The starting design is an 89-residue minibinder that rests a long loop and two strands against a bacterial Asp23/Gls24 family envelope stress response protein.

Target sequence: MHNHHESNQTAGNLKISREVIATIARYAALEIEGIDSLASFTSNIKGWLLKKQSARPILIELNDDLAIIDIHVNVKAGVNIPEVSEKVQATVKEAVQNMTGIAVSRVNINIAGIIFDEPPLLFSSAEQE

Starting binder: NLEPVYAAPIDAKGNVLPSVKIESEADLQAYIDRARAEAAKAKAAGDIEIKVKVERDKDRVRIEQTLTKTTGDGGTPINNRNVLIVPLQ

Predicted starting complex, target first:
């Protein structure tokens, strides 16, 4: 028998911040094979749009205790997007619901970039100075 | 110095293909043509739906690809939005 209990059912205020939800979502998403990193989309070619949209890889919307989570990730080359997205969605949804009790209605995956290889910065660190 | 725009084409099965560098109008058109061809293949195959939306103005081209698949588990549908913005010179 489930002992699921909405621990926040009485406060009339959210006890769980968007930051907490985002932190849970971040760790859950990064566990999935094929996800390289969360994306900083602040470095798109023109920065003027980014000032408005905030440089946050995970955006949380809360409506009547339903969460919509938008996650921006860099994926590794060779992934199958539907497959990796399903894994991320399921893992993030379960983690957030289990740890916060907040229902997750949607997890949107936004692919910001593909990571093939690291550019080999010569550790000729000569560039240092 | 202009930062190159890197974009990974997505095939009709949703696989992420090796990135290409877009630094000319020809590169951009080739990327768009491929995206549309793969979307048509996906629609014909029926496994996923890929929609390609291209918006051009004087300063940029915005290419949005939306991949949709309803999972058989009855849970959250897979919706992925991939947006590429290519500034025009």
């Amino acid at each position: 028998m489930h002992n699921h209990h909405e621990s926040n059912q009485t406060a009339g205020n959210l006890k769980i911040s968007r930051e907490v939800i985002a932190t849970i979502a971040r760790y859950a998403a990064l566990e999935i094979e094929g996800i390289d990193s969360l994306a900083s989309f602040t470095s798109n070619i023109k920065g003027w749009l980014l000032k408005k949209q905030s440089a946050r890889p995970i955006l949380i919307e809360l409506n009547d205790d339903l969460a919509i989570i938008d996650i921006h990730v860099n994926v590794k080359a060779g992934v199958n997007i539907p497959e990796v997205s399903e894994k991320v969605q399921a893992t993030v949804k379960e983690a957030v619901q289990n740890m916060t009790g907040i229902a997750v209605s949607r997890v949107n995956i936004n692919i910001a970039g593909i990571i093939f290889d690291e550019p080999p910065l010569l550790f000729s660190s000569a560039e240092q100075e | 110095n202009l930062e190159p725009v890197y974009a990974a084409p997505i095939d009709a099965k949703g696989n992420v293909l090796p990135s290409v560098k877009i630094e000319s109008e020809a590169d951009l058109q080739a990327y768009i043509d491929r995206a549309r061809a793969e979307a048509a293949k996906a629609k014909a195959a029926g496994d996923i739906e890929i929609k390609v939306k291209v918006e051009r103005d004087k300063d940029r081209v915005r290419i949005e690809q939306t991949l949709t698949k309803t999972t058989g588990d009855g849970g959250t549908p897979i919706n992925n939005r991939n947006v590429l913005i290519v500034p025009l010179q």

The binder's loop, around Gly14 and Val16, hydrogen-bonds to the backbone of target Gly78, Val79 and Ile81. Its third strand lays Ile78 and Asn80 against the target helix running from Ile81 to Gln89. All structures and binding effects here are computed predictions, and none is an experimental finding. Each mutant is compared with the template, the best design so far, and residues belong to the binder unless marked as the target's.

The first mutant has arginine in place of Gly14, whose backbone bonds to target Ile81, and valine in place of Ile48, which rests on target Pro82. The pair greatly weakens predicted binding. No reliable bound arrangement emerges, so contacts cannot show which substitution is responsible.

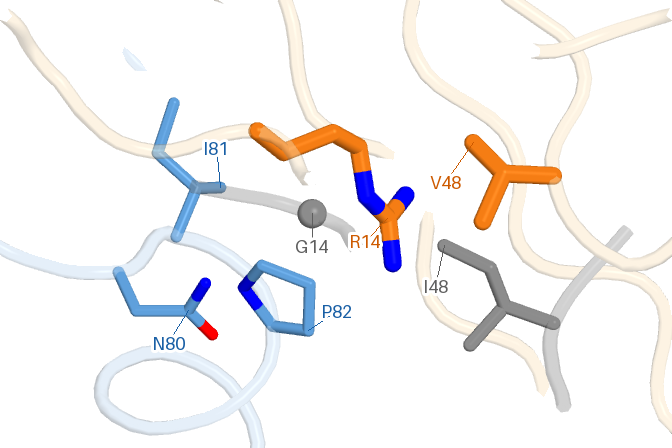
Arginine for Gly14 and valine for Ile48, with old side chains gray, new ones orange, and target Asn80, Ile81 and Pro82 blue. Here and below, any dashes link polar atoms that lie close in one sampled model; a bond that most other predictions lack is treated as absent in the text.

Next come arginine in place of Ser19, which touches target Phe116, and glutamine in place of Pro77, whose backbone bonds to target Gln89. The modelled interaction gains strength, and this mutant becomes the template. Both contacts survive a shift in the binder's position, and Arg19 adds a salt bridge to target Glu118. That charge pairing may help, as may removing proline from a strand.

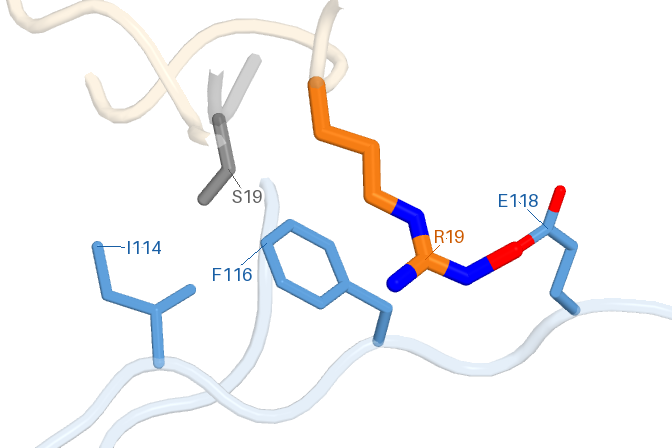
Arginine for Ser19, with target Ile114, Phe116 and Glu118.

Serine in place of Gly14, the backbone partner of target Ile81, is evaluated with leucine in place of Arg81, which grazes target Ile111. The result is predicted to be a far looser binder. It finds no dependable placement, leaving no contacts to interpret.

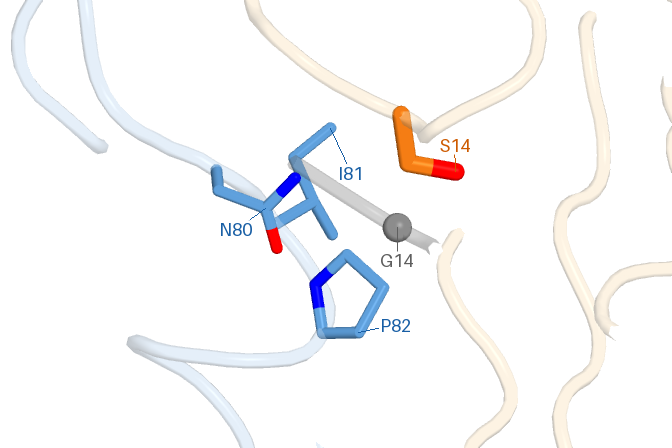
Serine for Gly14, with target Asn80, Ile81 and Pro82.

Glutamine goes in place of Arg62, which has no lasting contact, and serine in place of Ile85, which brushes target Lys46. For predicted binding, the pair is neutral. Gln62 just reaches target Trp48 and Ser85 makes no stable contact, suggesting that both positions are peripheral.

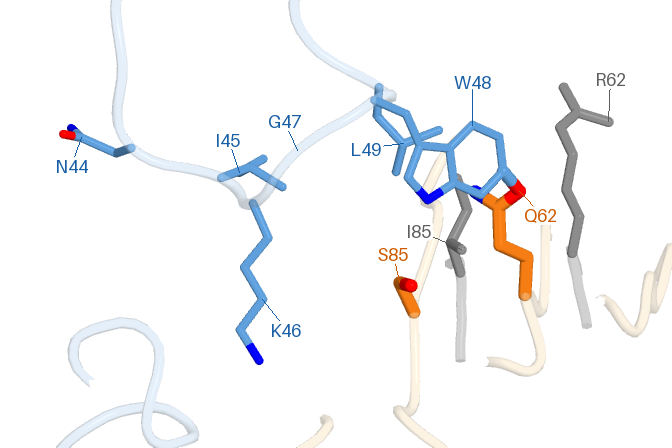
Glutamine for Arg62 and serine for Ile85, with target Asn44 through Leu49.

Another mutant has glutamine in place of Val16, asparagine in place of Ile78 and phenylalanine in place of Asn80. Val16 lies against target Val79, Ile81 and Ile114, and Ile78 against target Pro82, Ser85 and Glu86. Asn80 touches target Ile81 and Ile111 and bonds to target Ser85. Once these substitutions are made, the binder is expected to grip far more loosely. No credible complex forms. Making two hydrophobic contact residues polar is a plausible cause, though the three effects cannot be separated.

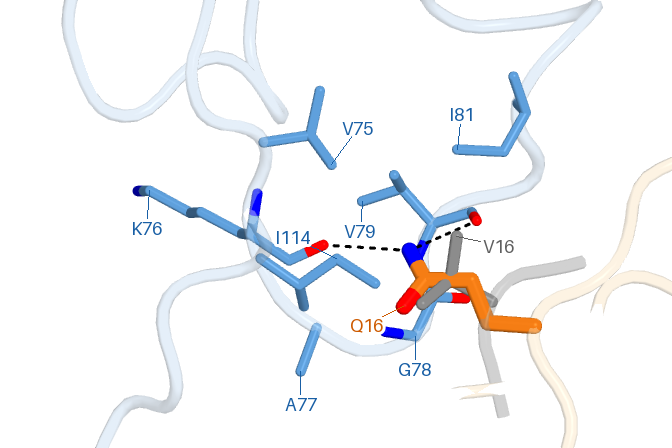
Glutamine for Val16, with target Gly78, Val79, Ile81 and Ile114.

Valine in place of Gly14, at the backbone bond to target Ile81, accompanies tyrosine in place of Asn80, which meets target Ile81, Ser85 and Ile111. Together they weaken predicted binding. Val14 keeps the bond and presses on target Pro82, while Tyr80 trades the bond to target Ser85 for contact with target Ile114. The binder shifts, gaining hydrogen bonds to target Arg106 and Ile111 but lifting Ile10 and Leu67 off target Ile81. A side chain at position 14 may disturb the loop's fit.

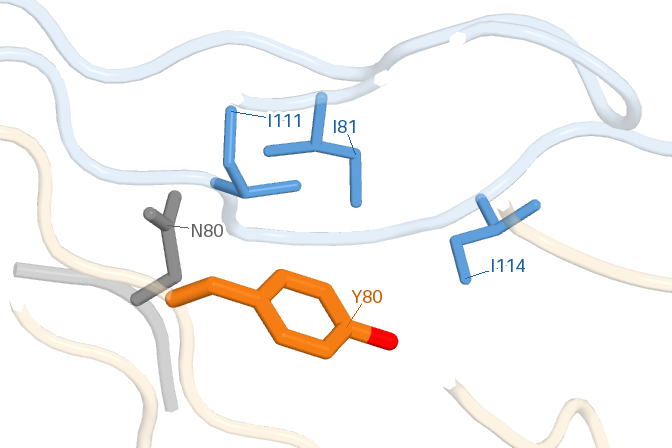
Tyrosine for Asn80, with target Ile81, Ile111 and Ile114 and the old binder laid onto the new pose.

Tyrosine in place of Asn80, with the same original contacts, is now paired with isoleucine in place of Ala8, which touches target Phe116 in the template. The computed interaction gains a great deal of strength, and both substitutions are carried forward. Ile8 stays on target Phe116, and Tyr80 spans target Ile81, Ile111 and Ile114. Gln77 gains backbone bonds to target Asn108 and Ile109, Ile78 moves from target Pro82 to target Gln89, and the loop gives up some contact. An aromatic ring plausibly suits the isoleucine cluster, although Ile8 may share the credit. The contrast with the previous mutant also casts suspicion on Val14.

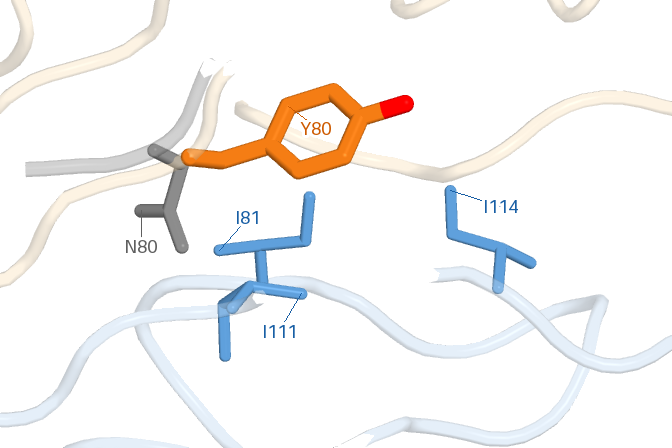
Tyrosine for Asn80 beside target Ile81, Ile111 and Ile114, with the old binder superimposed on the new pose.

The next mutant has isoleucine in place of Val5, serine in place of Thr76 and glutamate in place of Gln77. Val5 has no regular partner, Thr76 skims the target around Val107, and Gln77 bonds through its backbone to target Asn108 and Ile109. This is a tighter binder in the prediction and becomes the template. Ser76 bonds to the backbone of target Val107, Glu77 and Thr71 gain bonds to target Gln89, and Ile5 remains uninvolved. The added hydrogen bonds probably explain the gain.

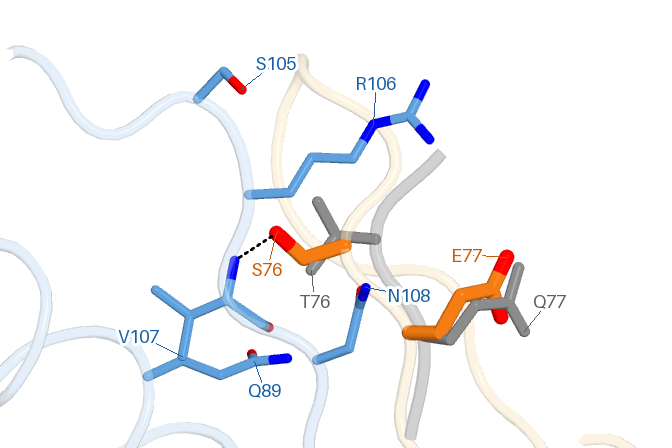
Glutamate for Gln77 and serine for Thr76, with target Gln89 and Ser105 through Asn108.

Aspartate in place of Asn79 comes with glutamate in place of Tyr80. Asn79 pairs with the backbone of target Ile109 and Ile111 and bonds to target Asn110, while Tyr80 covers the target's isoleucine cluster. For modelled binding, the pair is severely detrimental. No trustworthy placement remains, perhaps because burying a charge among hydrophobic side chains is costly, though Asp79 may contribute.

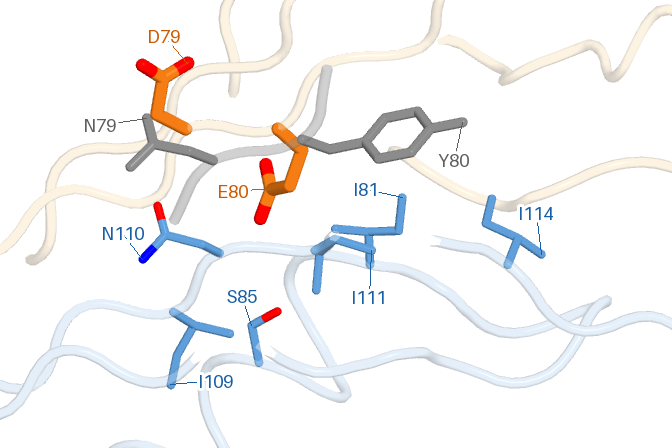
Glutamate for Tyr80 and aspartate for Asn79, laid onto the earlier design's pose, with target Ile81, Asn110, Ile111 and Ile114.

Leucine goes in place of Lys13, whose backbone bonds to target Asn80, and alanine in place of Ile48, which leans on target Pro82. With these made, the binder is expected to grip about as tightly as the template. Leu13 keeps the bond. Ala48 hardly reaches target Pro82, but Leu67 now meets that residue and may compensate.

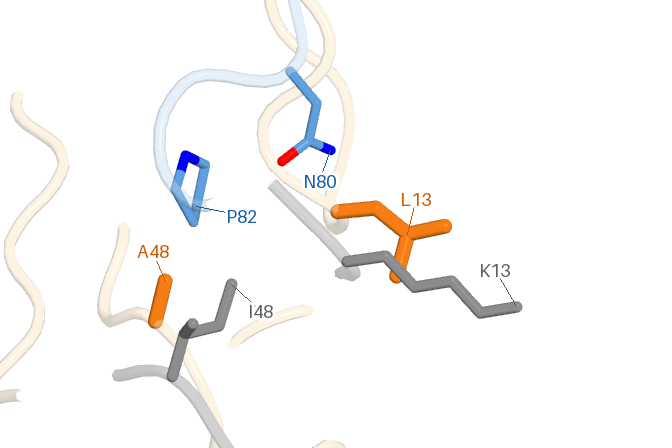
Leucine for Lys13 and alanine for Ile48, with target Asn80 and Pro82.

Asparagine in place of Gly14, opposite target Ile81, is combined with isoleucine in place of Thr71, which touches target Glu86 and bonds to target Gln89. The combination sharply weakens predicted binding. Asn14 keeps its backbone bond and contacts target Pro82. Ile71 touches both former partners, but target Gln89 loses its bonds to positions 71 and 77. Those losses may matter, yet every mutant replacing Gly14 has fared worse, suggesting that the loop needs glycine's small size or backbone freedom.

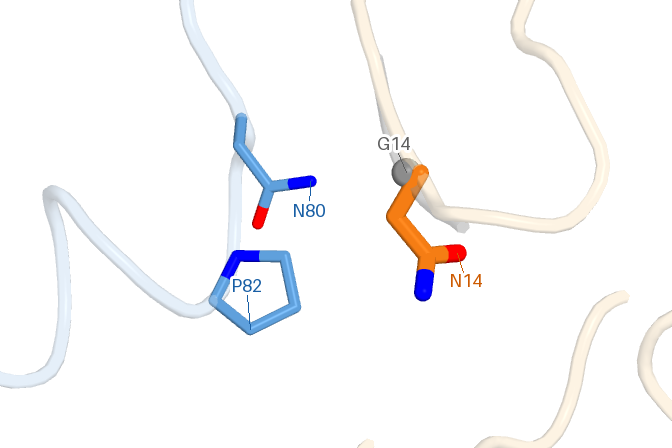
Asparagine for Gly14, with target Asn80 and Pro82 and the old binder laid onto the new pose.

Valine in place of Ile5 and glycine in place of Ala45 alter residues without stable contacts, while glutamine in place of Glu77 alters one whose backbone bonds to target Gln89, Asn108 and Ile109. The modelled interaction keeps the template's strength. Gln77 retains those bonds and also rests on target Asn108. Since positions 5 and 77 revert without evident cost, Ser76 is the likeliest source of their shared earlier gain.

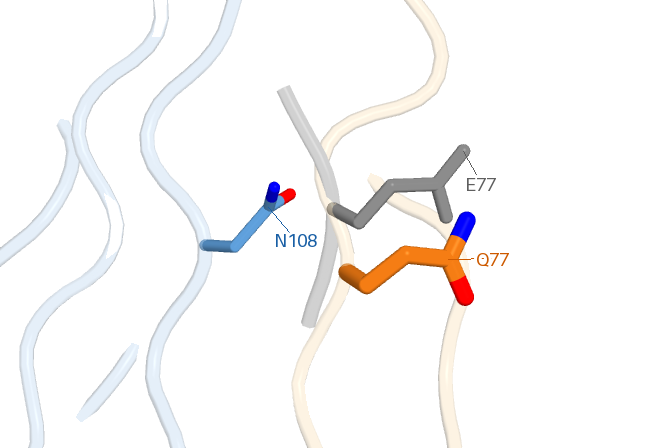
Glutamine for Glu77, with target Asn108.

Under evaluation next are asparagine in place of Thr71, which contacts target Glu86 and Gln89, and arginine in place of Asn79, which bonds to target Ile109, Asn110 and Ile111. The mutant is predicted to bind about as tightly as the template. Asn71 disengages, and Arg79 loses the bond to target Asn110 but preserves the backbone pairing, which appears to be the more important part.

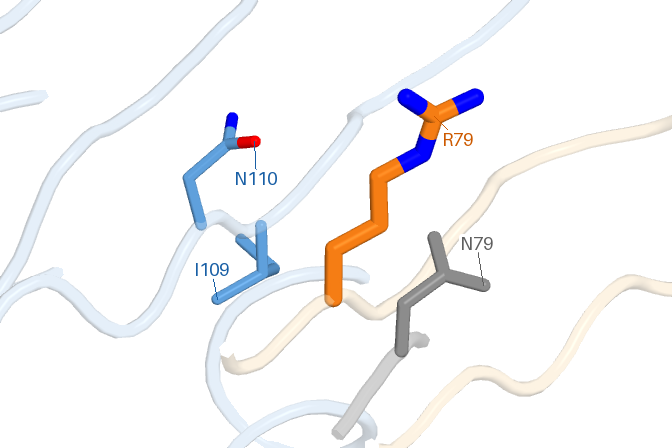
Arginine for Asn79, with target Ile109 and Asn110.

Leucine goes in place of both Asn15, which touches and bonds to target Asn80, and Ile48, which sits on target Pro82. As far as computed binding goes, this is neutral. Both leucines make only glancing contact, so the original interactions seem dispensable.

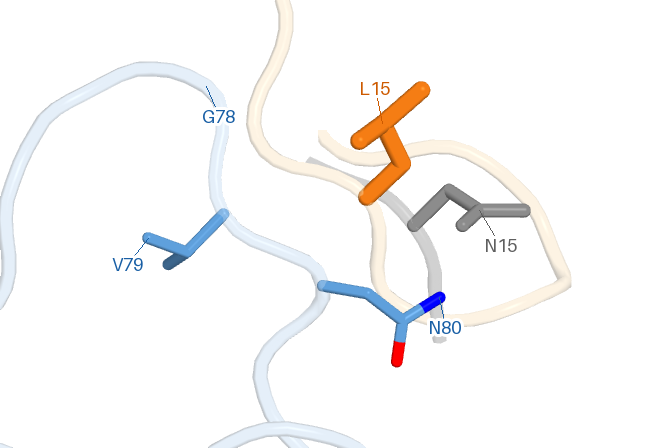
Leucine for Asn15, with target Gly78, Val79 and Asn80.

Glycine in place of Ala45, outside the interface, and glutamine in place of Glu77, bonded to target Gln89, Asn108 and Ile109, now appear with Ile5 retained. The expected grip is about as tight as the template's. The bonds at position 77 again persist, presumably because they use its backbone.

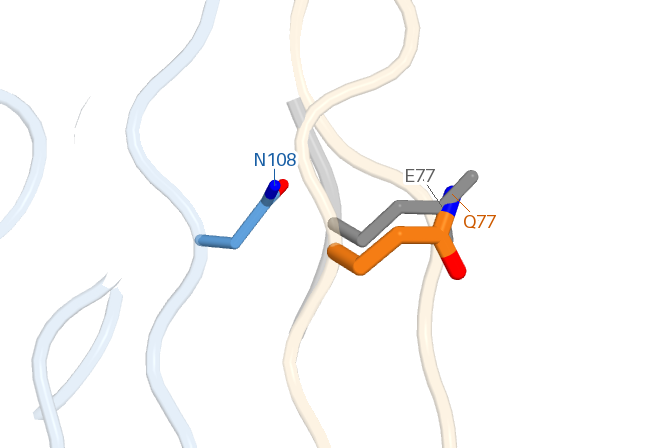
Glutamine for Glu77, beside target Asn108.

Valine in place of Ile48, on target Pro82, joins proline in place of Ile78, which lies against target Ser85 and Gln89. These substitutions greatly weaken modelled binding. Val48 keeps its contact, but Pro78 leaves the target helix and the binder shifts. Thr71 and Ser76 lose their hydrogen bonds, while Lys69 picks up target Pro82 and Gln89. Proline is the likelier cause, since it lacks a backbone NH and fits poorly within strands.

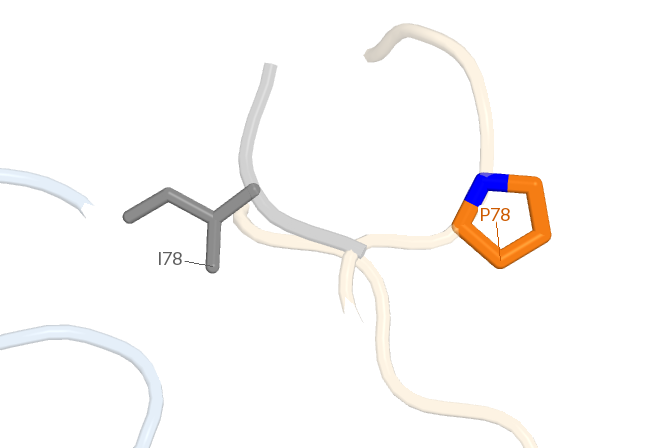
Proline for Ile78, with the old binder laid onto the new pose.

Valine in place of Asn15, a partner of target Asn80, comes with arginine in place of Glu77, whose backbone engages target Gln89, Asn108 and Ile109. The predicted interaction holds its strength. Val15 still touches target Asn80, although neither it nor Lys13 now bonds there, and Val16 regains a bond to target Gly78. Arg77 keeps its backbone bonds, suggesting that charge matters little at this position.

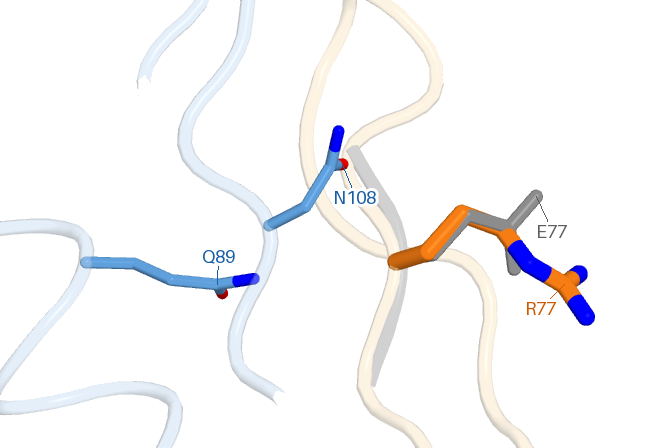
Arginine for Glu77, with target Gln89 and Asn108.

Leucine in place of Ile8, on target Phe116, is evaluated with glycine in place of Arg81, which lightly touches target Ile111. The result is computed to be about as tight a binder as the template. Both contacts persist, so either branched hydrophobic residue seems adequate at position 8.

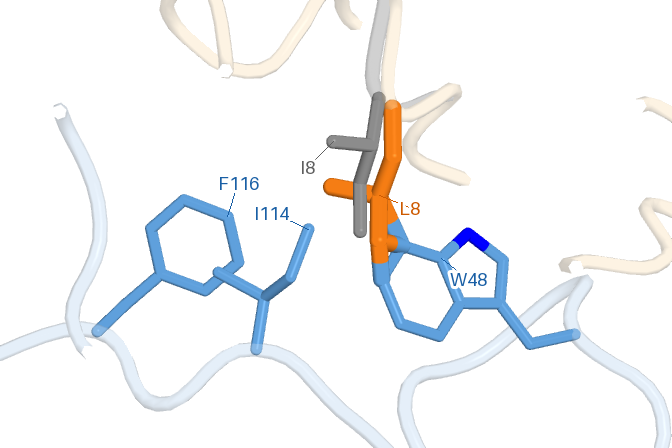
Leucine for Ile8, with target Trp48, Ile114 and Phe116 and the old binder laid onto the new pose.

Asparagine goes in place of Gly74, which skims target Ser105 and Arg106, and glutamate in place of Ser76, which bonds to target Val107. Once both are made, the predicted grip is about the same. Asn74 bonds to both target neighbours. Glu76 keeps the bond to target Val107, touches target Arg106 and forms a salt bridge with target Lys93. The contacts do not explain why these additions bring no gain.

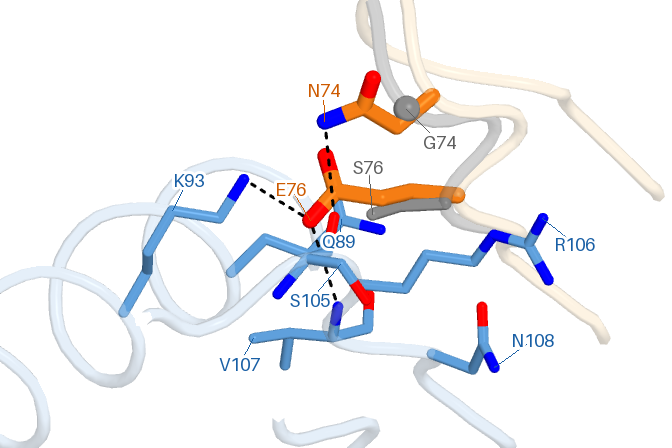
Glutamate for Ser76 and asparagine for Gly74, with target Lys93, Ser105, Arg106 and Val107.

The best design overall is the standing template, which carries Ile5, Ile8, Arg19, Ser76, Glu77 and Tyr80 and is predicted to bind far better than the start.

Final binder: NLEPIYAIPIDAKGNVLPRVKIESEADLQAYIDRARAEAAKAKAAGDIEIKVKVERDKDRVRIEQTLTKTTGDGGSEINYRNVLIVPLQ

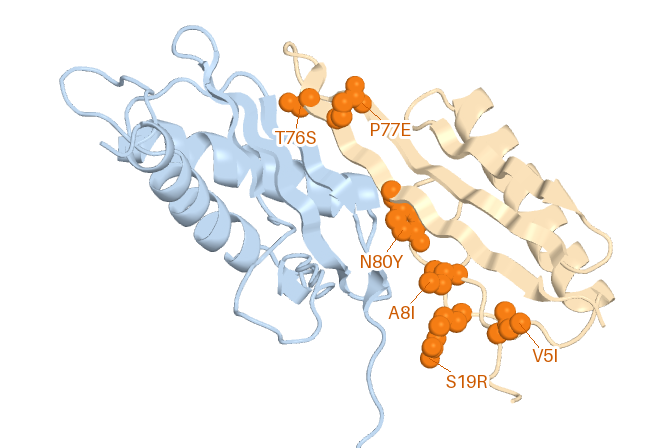
The whole final complex, with the target pale blue, the binder pale orange and side chains that differ from the start as orange spheres.

Against this target, the predictions favor hydrophobic cover combined with backbone pairing. Aromatic Tyr80 and nonpolar Val16 together cover target Ile81, Ile111 and Ile114. Ile78 lies along the target helix, and isoleucine or leucine at position 8 joins Arg19 on target Phe116. Positions 77 and 79 pair with the target strand through their backbones and tolerate several polar side chains. Position 76 appears best with a residue that bonds to target Val107, as serine and glutamate do, while positions 13, 15 and 48 allow some variety.

The predictions also favor keeping glycine at position 14, and avoiding proline in the third strand, polar residues at 16 and 78, and negative charge at 79 and 80. Each of these preferences is an inference, because every mutant combines substitutions.